The starting design was a 64-residue minibinder that laid its second strand along a strand of the target, a Halobacterial output domain-containing protein. All structures and outcomes described here were computed, not measured, and real binding may differ.

Target sequence: MGTRVHLDDWDAVREQLRRFGESGDVTADGERIRVEFGSAHVDVSRTGRVSTGMPLHDFEQDEPVDLVVDHESGSLTVEGDDVSYTFRRPGG

Starting binder: GPPPESVRITLEFPDGETVTIKPAKISKEKLDRLIERLSRNSEEYKEPLREMKRLYDEFWRNLQ

This is the structural model for those sequences.
């Protein structure tokens, strides 16, 4: 069961990513938020750019998207109109 | 039959991440860029992504 936020609601995005990243390291300023779990990360900018990195691949989206954050399963989904990508938090 | 806009292709990668495309909406050029970025540093991701591309091409072939 996930919580949907749109990137233009920056306070909601910030709150959801802070909670999602409680088991890792969260760094933020007024323009971007980065969540790290060792070698994996999620990086979200206020301009609508979302990128993720895993040891074996990267994902990047430059257009406005929704984020669906499921804290129970440890997943973050980046939903665009034509492509969606789900990042899995290491450790659940 | 079901509308083409409802068709989705989903792949799950060994790490548990997933990608879903809507073949009726994503351009071939954007799909090629997506595949390149997802497989840039990993040989093991290349075969699943080739399968996704094959299914995309089959989707458009079947609309003829």
């Amino acid at each position: 069961m996930g919580t949907r936020v749109h990137l233009d609601d920056w306070d909601a995005v910030r709150e959801q990513l802070r909670r999602f990243g409680e088991s890792g390291d969260v760094t933020a300023d007024g323009e971007r938020i980065r969540v790290e779990f060792g070698s994996a990360h999620v990086d979200v900018s206020r301009t609508g750019r979302v990128s993720t990195g895993m040891p074996l691949h990267d994902f990047e989206q430059d257009e406005p998207v929704d984020l669906v954050v499921d804290h129970e399963s440890g997943s973050l989904t980046v939903e665009g109109d034509d492509v969606s990508y789900t990042f899995r938090r290491p450790g659940g | 039959g079901p509308p083409p806009e409802s068709v989705r292709i989903t792949l799950e990668f060994p790490d548990g991440e997933t990608v879903t495309i809507k073949p009726a909406k994503i351009s071939k050029e954007k799909l090629d860029r997506l595949i390149e970025r997802l497989s840039r540093n990993s040989e093991e991701y290349k075969e699943p992504l080739r399968e996704m591309k094959r299914l995309y091409d089959e989707f458009w072939r079947n609309l003829q």

Binder Thr18, Thr20 and Lys22 paired through their backbones with target Thr86, Ser84 and Asp82. Binder Lys25, Lys30 and Arg37 formed salt bridges with the target's acidic side chains, while Leu34 rested on target Phe59 and Tyr45 on target Leu56 and His57. Each step mutated the template, meaning the best design so far. Of the residues discussed, those numbered below 50 are the binder's and the rest are the target's.

## Step 1: position 18

Summary for Thr18→Val: a neutral change in predicted binding. Valine lacked the hydroxyl for threonine's hydrogen bond to target Thr86, but the backbone pairing survived, suggesting that the side-chain bond was dispensable. The template stayed as it was.

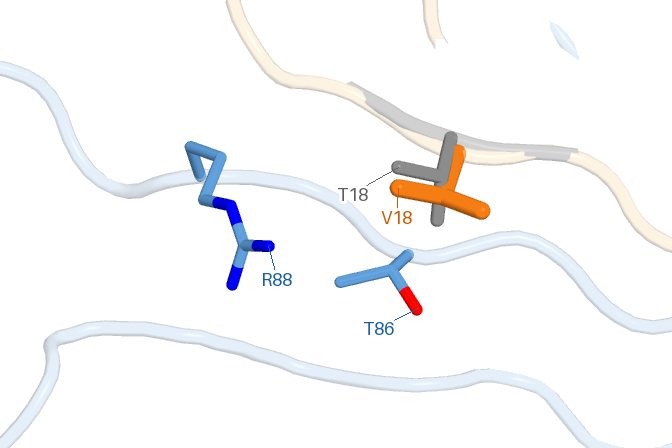
Thr18→Val beside target Thr86 and Arg88, with the old side chain gray, the new one orange and target residues blue. Only one of the repeated predictions is pictured each time, with dashes for its possible hydrogen bonds; the discussion ignores those that don't recur across predictions.

## Step 2: position 18

The modeled complex suggested that Thr18→Ile left binding about level with the template's. Isoleucine, another branched residue suited to strands, also preserved the backbone bond to target Thr86. Neighboring Val19 gained contact with target Tyr85, but the mutation was not kept.

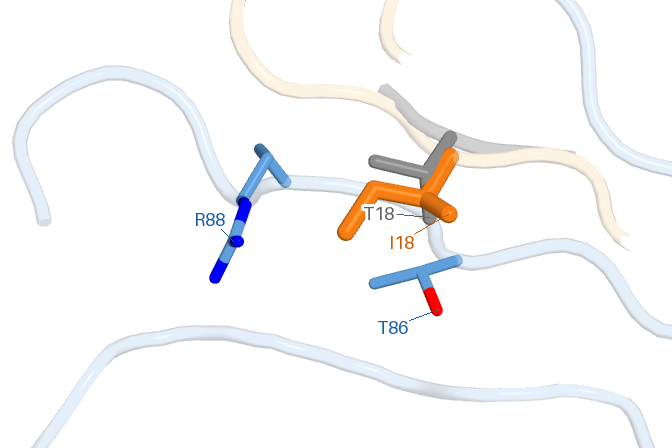
Thr18→Ile beside target Thr86 and Arg88.

## Step 3: positions 21, 41 and 45

With Ile21→Leu/Asn41→Asp/Tyr45→Leu, the modeled complex seemed more loosely bound. Leu21 hardly reached target Val83, and Leu45 lost tyrosine's packing and hydrogen bond with target His57. Asp41 did touch His57, but brought negative charge near target Asp58. Any of these could have contributed, and all were dropped.

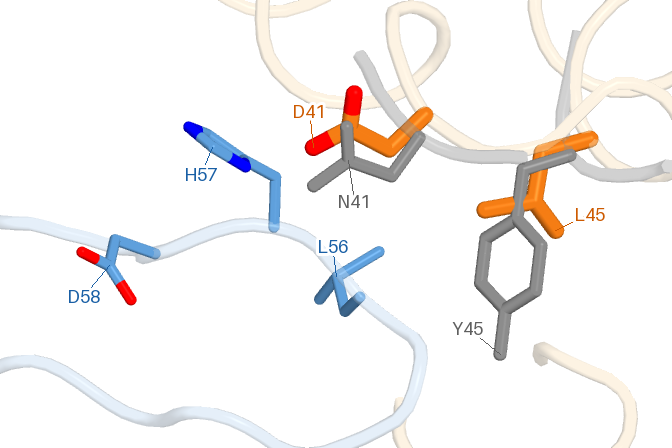
Tyr45→Leu/Asn41→Asp near target Leu56, His57 and Asp58.

## Step 4: position 41

Summary for Asn41→Lys: a predicted improvement. The loop asparagine had only grazed target Leu56 and Asp58. Lysine stretched along Leu56, His57 and Asp58, formed a salt bridge with Asp58 and donated a hydrogen bond to the backbone of target Met54. Its length and positive tip probably suited this acidic stretch, and it entered the template.

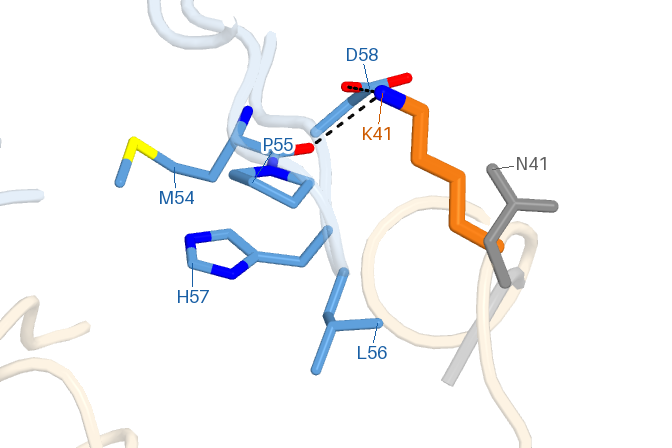
Asn41→Lys along target Met54 through Asp58.

## Step 5: positions 15, 18 and 38

The modeled complex suggested that Asp15→Ser/Thr18→Trp/Leu38→Met loosened binding. Trp18 kept the strand pairing and added contacts with target Thr86 and Arg88, while positions 15 and 38 remained marginal. Elsewhere, target Val83 lost Ile26 and Leu34 but gained Ile21. The contacts did not clearly explain the decline, and the set was discarded.

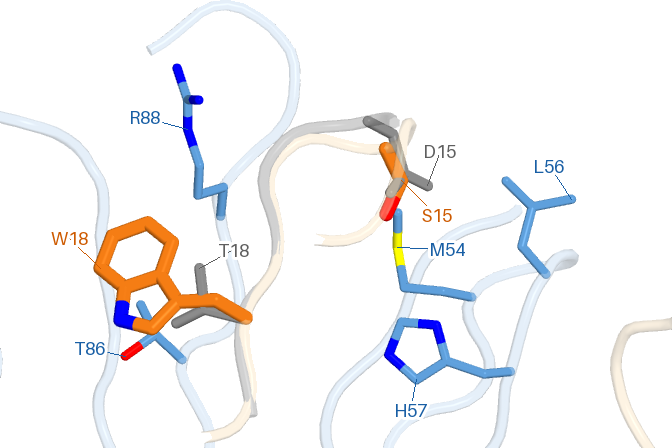
Thr18→Trp/Asp15→Ser with target Met54, His57, Thr86 and Arg88.

## Step 6: position 17

With Glu17→Asn, the predicted complex seemed about as tightly bound as before. The shorter side chain gave up packing against target Met54, Thr86 and Arg88, but hydrogen-bonded to Tyr85 and the Arg88 backbone. Binder Asp15 settled against Met54. Gains and losses apparently balanced, and the template retained glutamate.

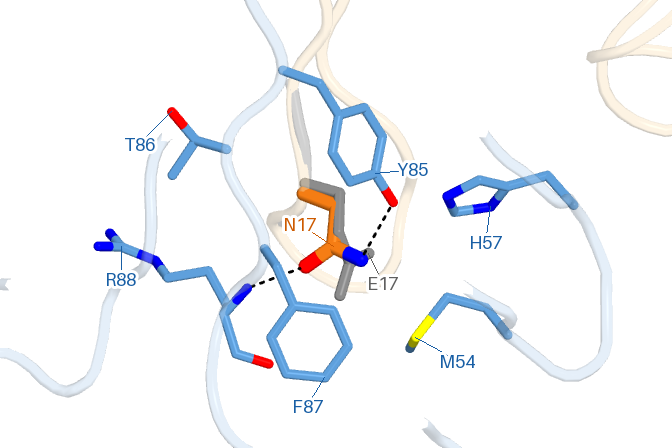
Glu17→Asn among target Met54, His57 and Tyr85 through Arg88.

## Step 7: positions 17, 25, 37 and 44

Summary for Glu17→Asn/Lys25→Arg/Arg37→Val/Glu44→Val: a computed improvement. Asn17 repeated its hydrogen bonds from step 6, and Arg25 preserved the salt bridge to target Asp81. In the first helix, Val37 traded a salt bridge with target Glu60 for packing across Asp58, Phe59 and Glu60. Val44 made no lasting contact.

Nearby, binder Arg40 gained a salt bridge to Asp58, and Lys30 a hydrogen bond to target Gln61. A better-seated helix was a plausible explanation, though no single mutation could be credited. All four were carried forward.

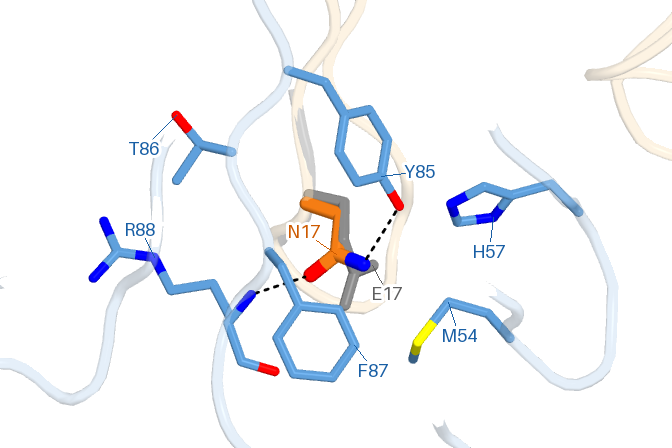
The Glu17→Asn mutation with target His57, Tyr85, Phe87 and Arg88.

## Step 8: positions 15, 34, 42 and 45

The model suggested that Asp15→Gly/Leu34→Trp/Ser42→Ile/Tyr45→Asn greatly loosened binding. Trp34 touched the same target residues as leucine, Phe59 and Val83. Gly15 lost target Met54, Ile42 only brushed Leu56, and Asn45 let go of both Leu56 and His57. Uncovering that patch may have been costly, and none of the four was kept.

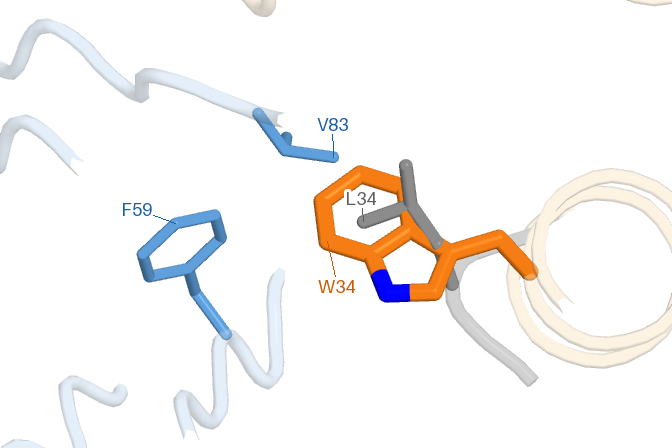
Leu34→Trp beside target Phe59 and Val83.

## Step 9: position 17

With Asn17→Glu, the computed complex seemed far more loosely bound. Glutamate held on to target Tyr85 but lost His57, Phe87 and the bond to the Arg88 backbone, and binder Phe13 and Asp15 also lost contacts. Asparagine stayed. Because the two residues had been interchangeable in step 6, the preference apparently depended on the other mutations adopted in step 7.

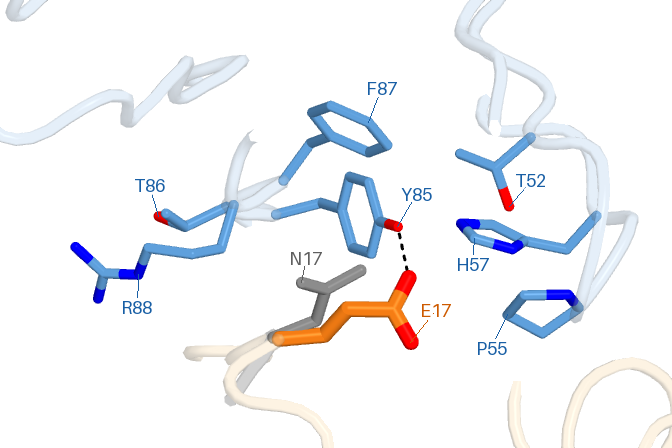
Asn17→Glu near target His57, Tyr85, Phe87 and Arg88.

## Step 10: positions 13, 15, 37 and 45

Summary for Phe13→Tyr/Asp15→Ser/Val37→Met/Tyr45→Asn: a predicted setback. Tyr13 and Asn45 both lost contact with target His57, and Ser15 left Met54. Met37 retained only Phe59 of valine's partners, and the salt bridge from Arg40 to target Asp58 disappeared. The losses were too scattered to assign to one mutation, and the template stood.

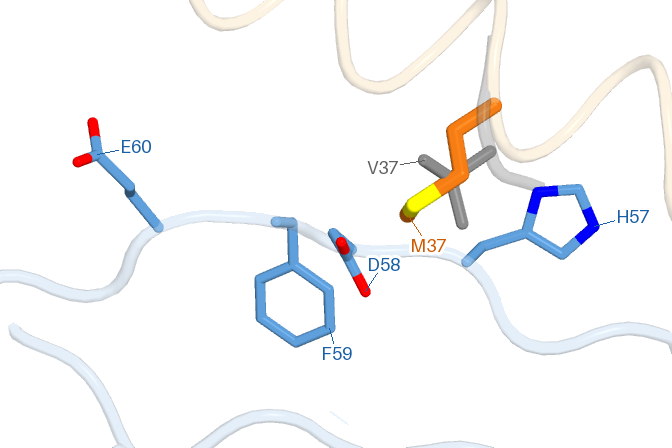
Val37→Met beside target His57 through Glu60.

## Step 11: positions 13, 38 and 45

The modeled complex suggested that Phe13→Ser/Leu38→Lys/Tyr45→Met weakened binding sharply. Lys38 gained hydrogen bonds to the backbone of target His57 and Asp58, but both aromatic rings that had lain against His57 were gone, and Asn17 lost target Tyr85. The new polar bonds apparently could not compensate, so the set was rejected.

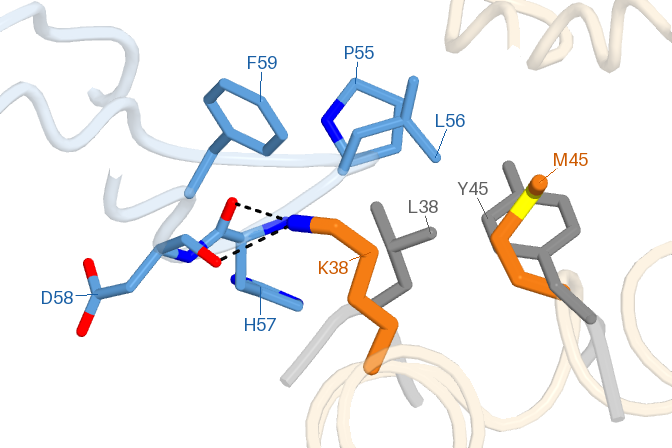
Leu38→Lys/Tyr45→Met along target Pro55 through Phe59.

## Step 12: positions 17, 30 and 40

With Asn17→Lys/Lys30→Leu/Arg40→His, predicted binding seemed far weaker, and the template was retained. The binder could not be placed reliably, leaving its new contacts unknown. Lys30 had formed salt bridges with target Glu63 and Asp82, and Arg40 with Asp58 and Glu60. Removing those charges while also replacing Asn17 plausibly took away too many anchors.

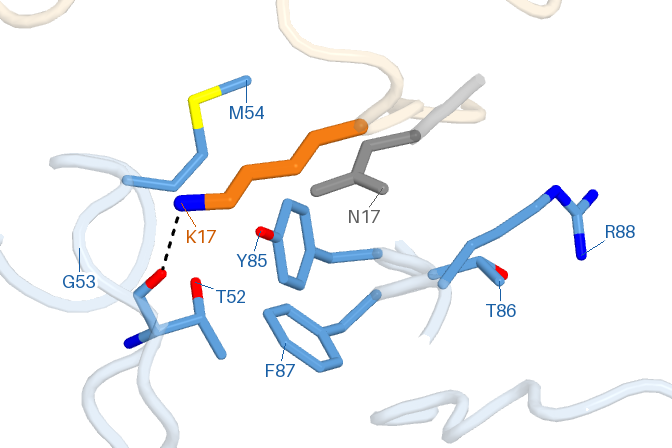
Asn17→Lys with target Met54 and Tyr85 through Arg88.

## Step 13: positions 13, 20, 22 and 26

Summary for Phe13→Lys/Thr20→Gln/Lys22→Asn/Ile26→Asn: a large predicted setback. No trustworthy arrangement of the complex emerged, and nothing was kept. Positions 20 and 22 had bonded through their backbones, which other residues could in principle do. Phe13 and Ile26 had offered nonpolar surfaces to target His57 and Val83, respectively, that polar replacements might not supply.

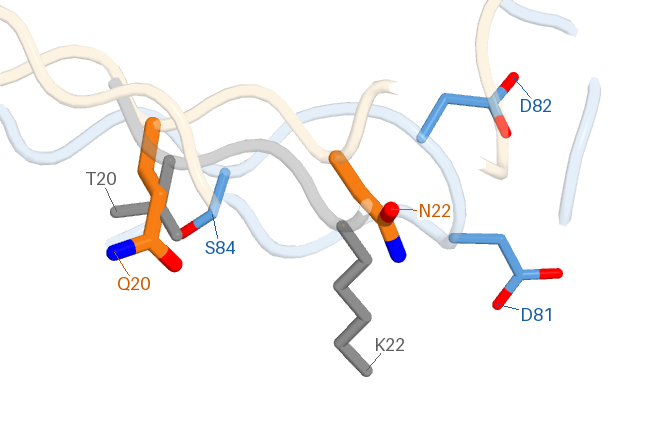
Thr20→Gln/Lys22→Asn with target Asp81, Asp82 and Ser84.

## Step 14: positions 17, 26 and 30

The model suggested that Asn17→Glu/Ile26→Trp/Lys30→Leu loosened binding severely, leaving the binder's position uncertain. Glu17 alone had already been very damaging on this template. Crowding near target Val83 and removal of the Lys30 charge might have added to that, but their effects could not be separated. The set was dropped.

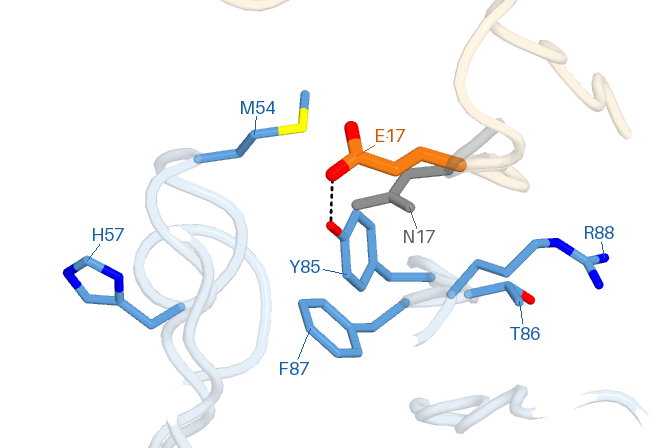
Asn17→Glu with target Met54, His57 and Tyr85 through Arg88.

## Step 15: position 13

With Phe13→Asn, the modeled complex seemed much more loosely bound. This first-strand residue exchanged packing against target His57 for a hydrogen bond to it. Farther away, the first helix lost contacts with target Asp58, Glu60 and Gln61. The ring may therefore have supported the binder's shape as well as covering His57, and it was retained.

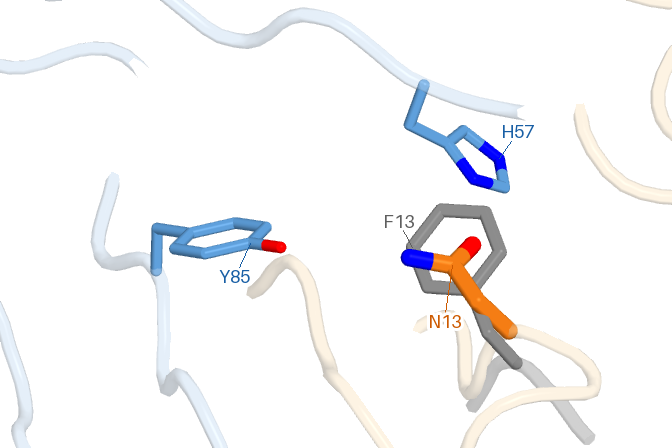
Phe13→Asn near target His57 and Tyr85.

## Step 16: positions 14, 18 and 26

Summary for Pro14→Leu/Thr18→Val/Ile26→Met: an improvement in predicted binding. Leu14 stayed off the interface, Val18 kept the backbone bond to target Thr86, and Met26 touched Asp82 and Val83 as isoleucine had. New packing appeared elsewhere, between Val19 and target Tyr85 and between Leu38 and target Phe59. The benefit may have been indirect, since the mutated residues' own contacts did not explain it. All three joined the template.

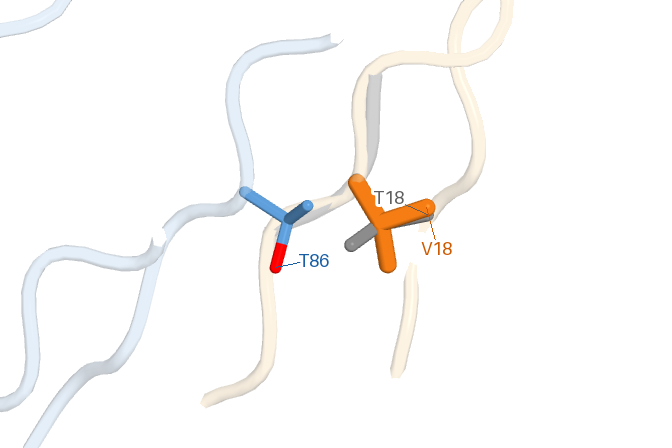
Thr18→Val beside target Thr86.

## Step 17: position 40

The modeled complex suggested that Arg40→Phe left binding essentially unchanged. Phenylalanine made no stable target contact, so the salt bridges to Asp58 and Glu60 vanished, while Lys30 gained packing against target Glu63. Those bridges were apparently expendable, perhaps because Lys41 also served Asp58. The template kept arginine.

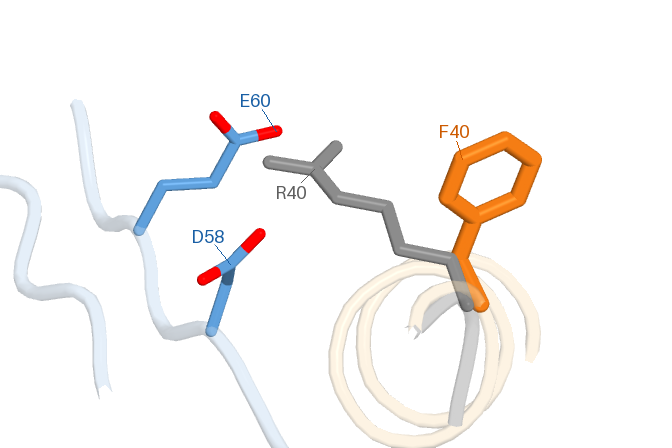
Arg40→Phe near target Asp58 and Glu60.

## Step 18: positions 15, 30 and 34

With Asp15→His/Lys30→Tyr/Leu34→Phe, the predicted complex seemed far looser. Tyr30 still touched target Asp82 but lost both of lysine's salt bridges and its hydrogen bond to Gln61. His15 left target Met54, and Phe34 added contact with Val83 while Leu38 came off Phe59. The missing charge was a plausible cause, though not an isolated one, and the set was discarded.

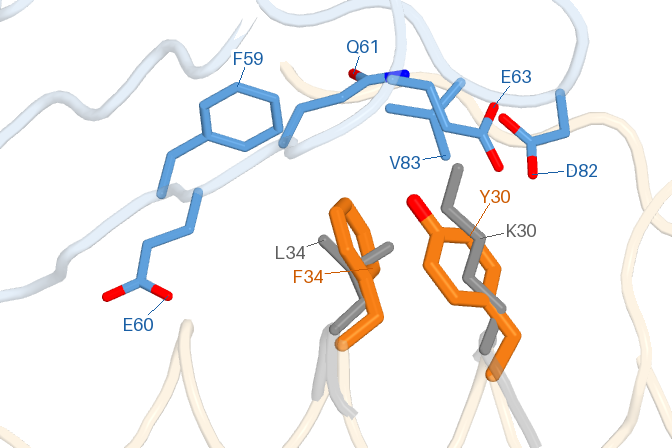
Lys30→Tyr/Leu34→Phe with target Phe59, Gln61, Glu63, Asp82 and Val83.

## The resulting design

The best design came from step 16 and was predicted to bind far better than the start. It carried Pro14→Leu/Glu17→Asn/Thr18→Val/Lys25→Arg/Ile26→Met/Arg37→Val/Asn41→Lys/Glu44→Val.

Final binder: GPPPESVRITLEFLDGNVVTIKPARMSKEKLDRLIEVLSRKSEVYKEPLREMKRLYDEFWRNLQ

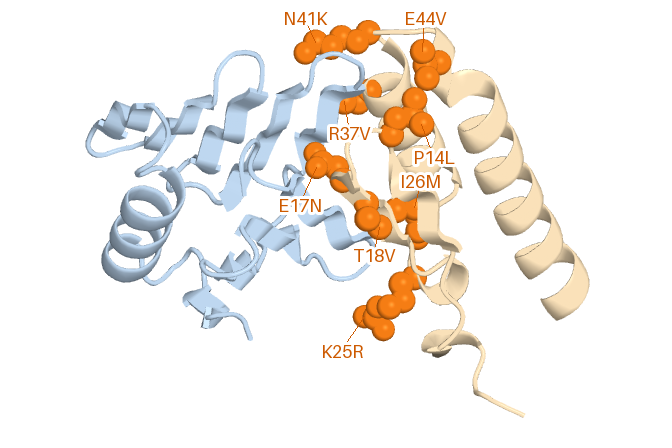
The final complex, with the target pale blue, the binder pale orange and side chains that differ from the start as orange spheres.

The predictions favored backbone pairing from binder positions 18, 20 and 22 to the target strand, with threonine, valine or isoleucine all tolerated at 18. Single mutations supported lysine at 41 beside target Asp58, phenylalanine at 13 against His57 and, in the later template, asparagine at 17 linking Tyr85 to the Arg88 backbone.

Combined mutations pointed less firmly to lysine at 30 near target Glu63 and Asp82, tyrosine at 45 over Leu56 and His57, aspartate at 15 by Met54, and moderately sized nonpolar residues at 26, 34 and 37 around Val83 and Phe59. Either lysine or arginine at 25 reached Asp81, while the charge at 40 was optional. The predictions disfavored stripping the aromatic rings from around target His57, restoring glutamate at 17 in the later template, and every combination that removed the positive charge at 30.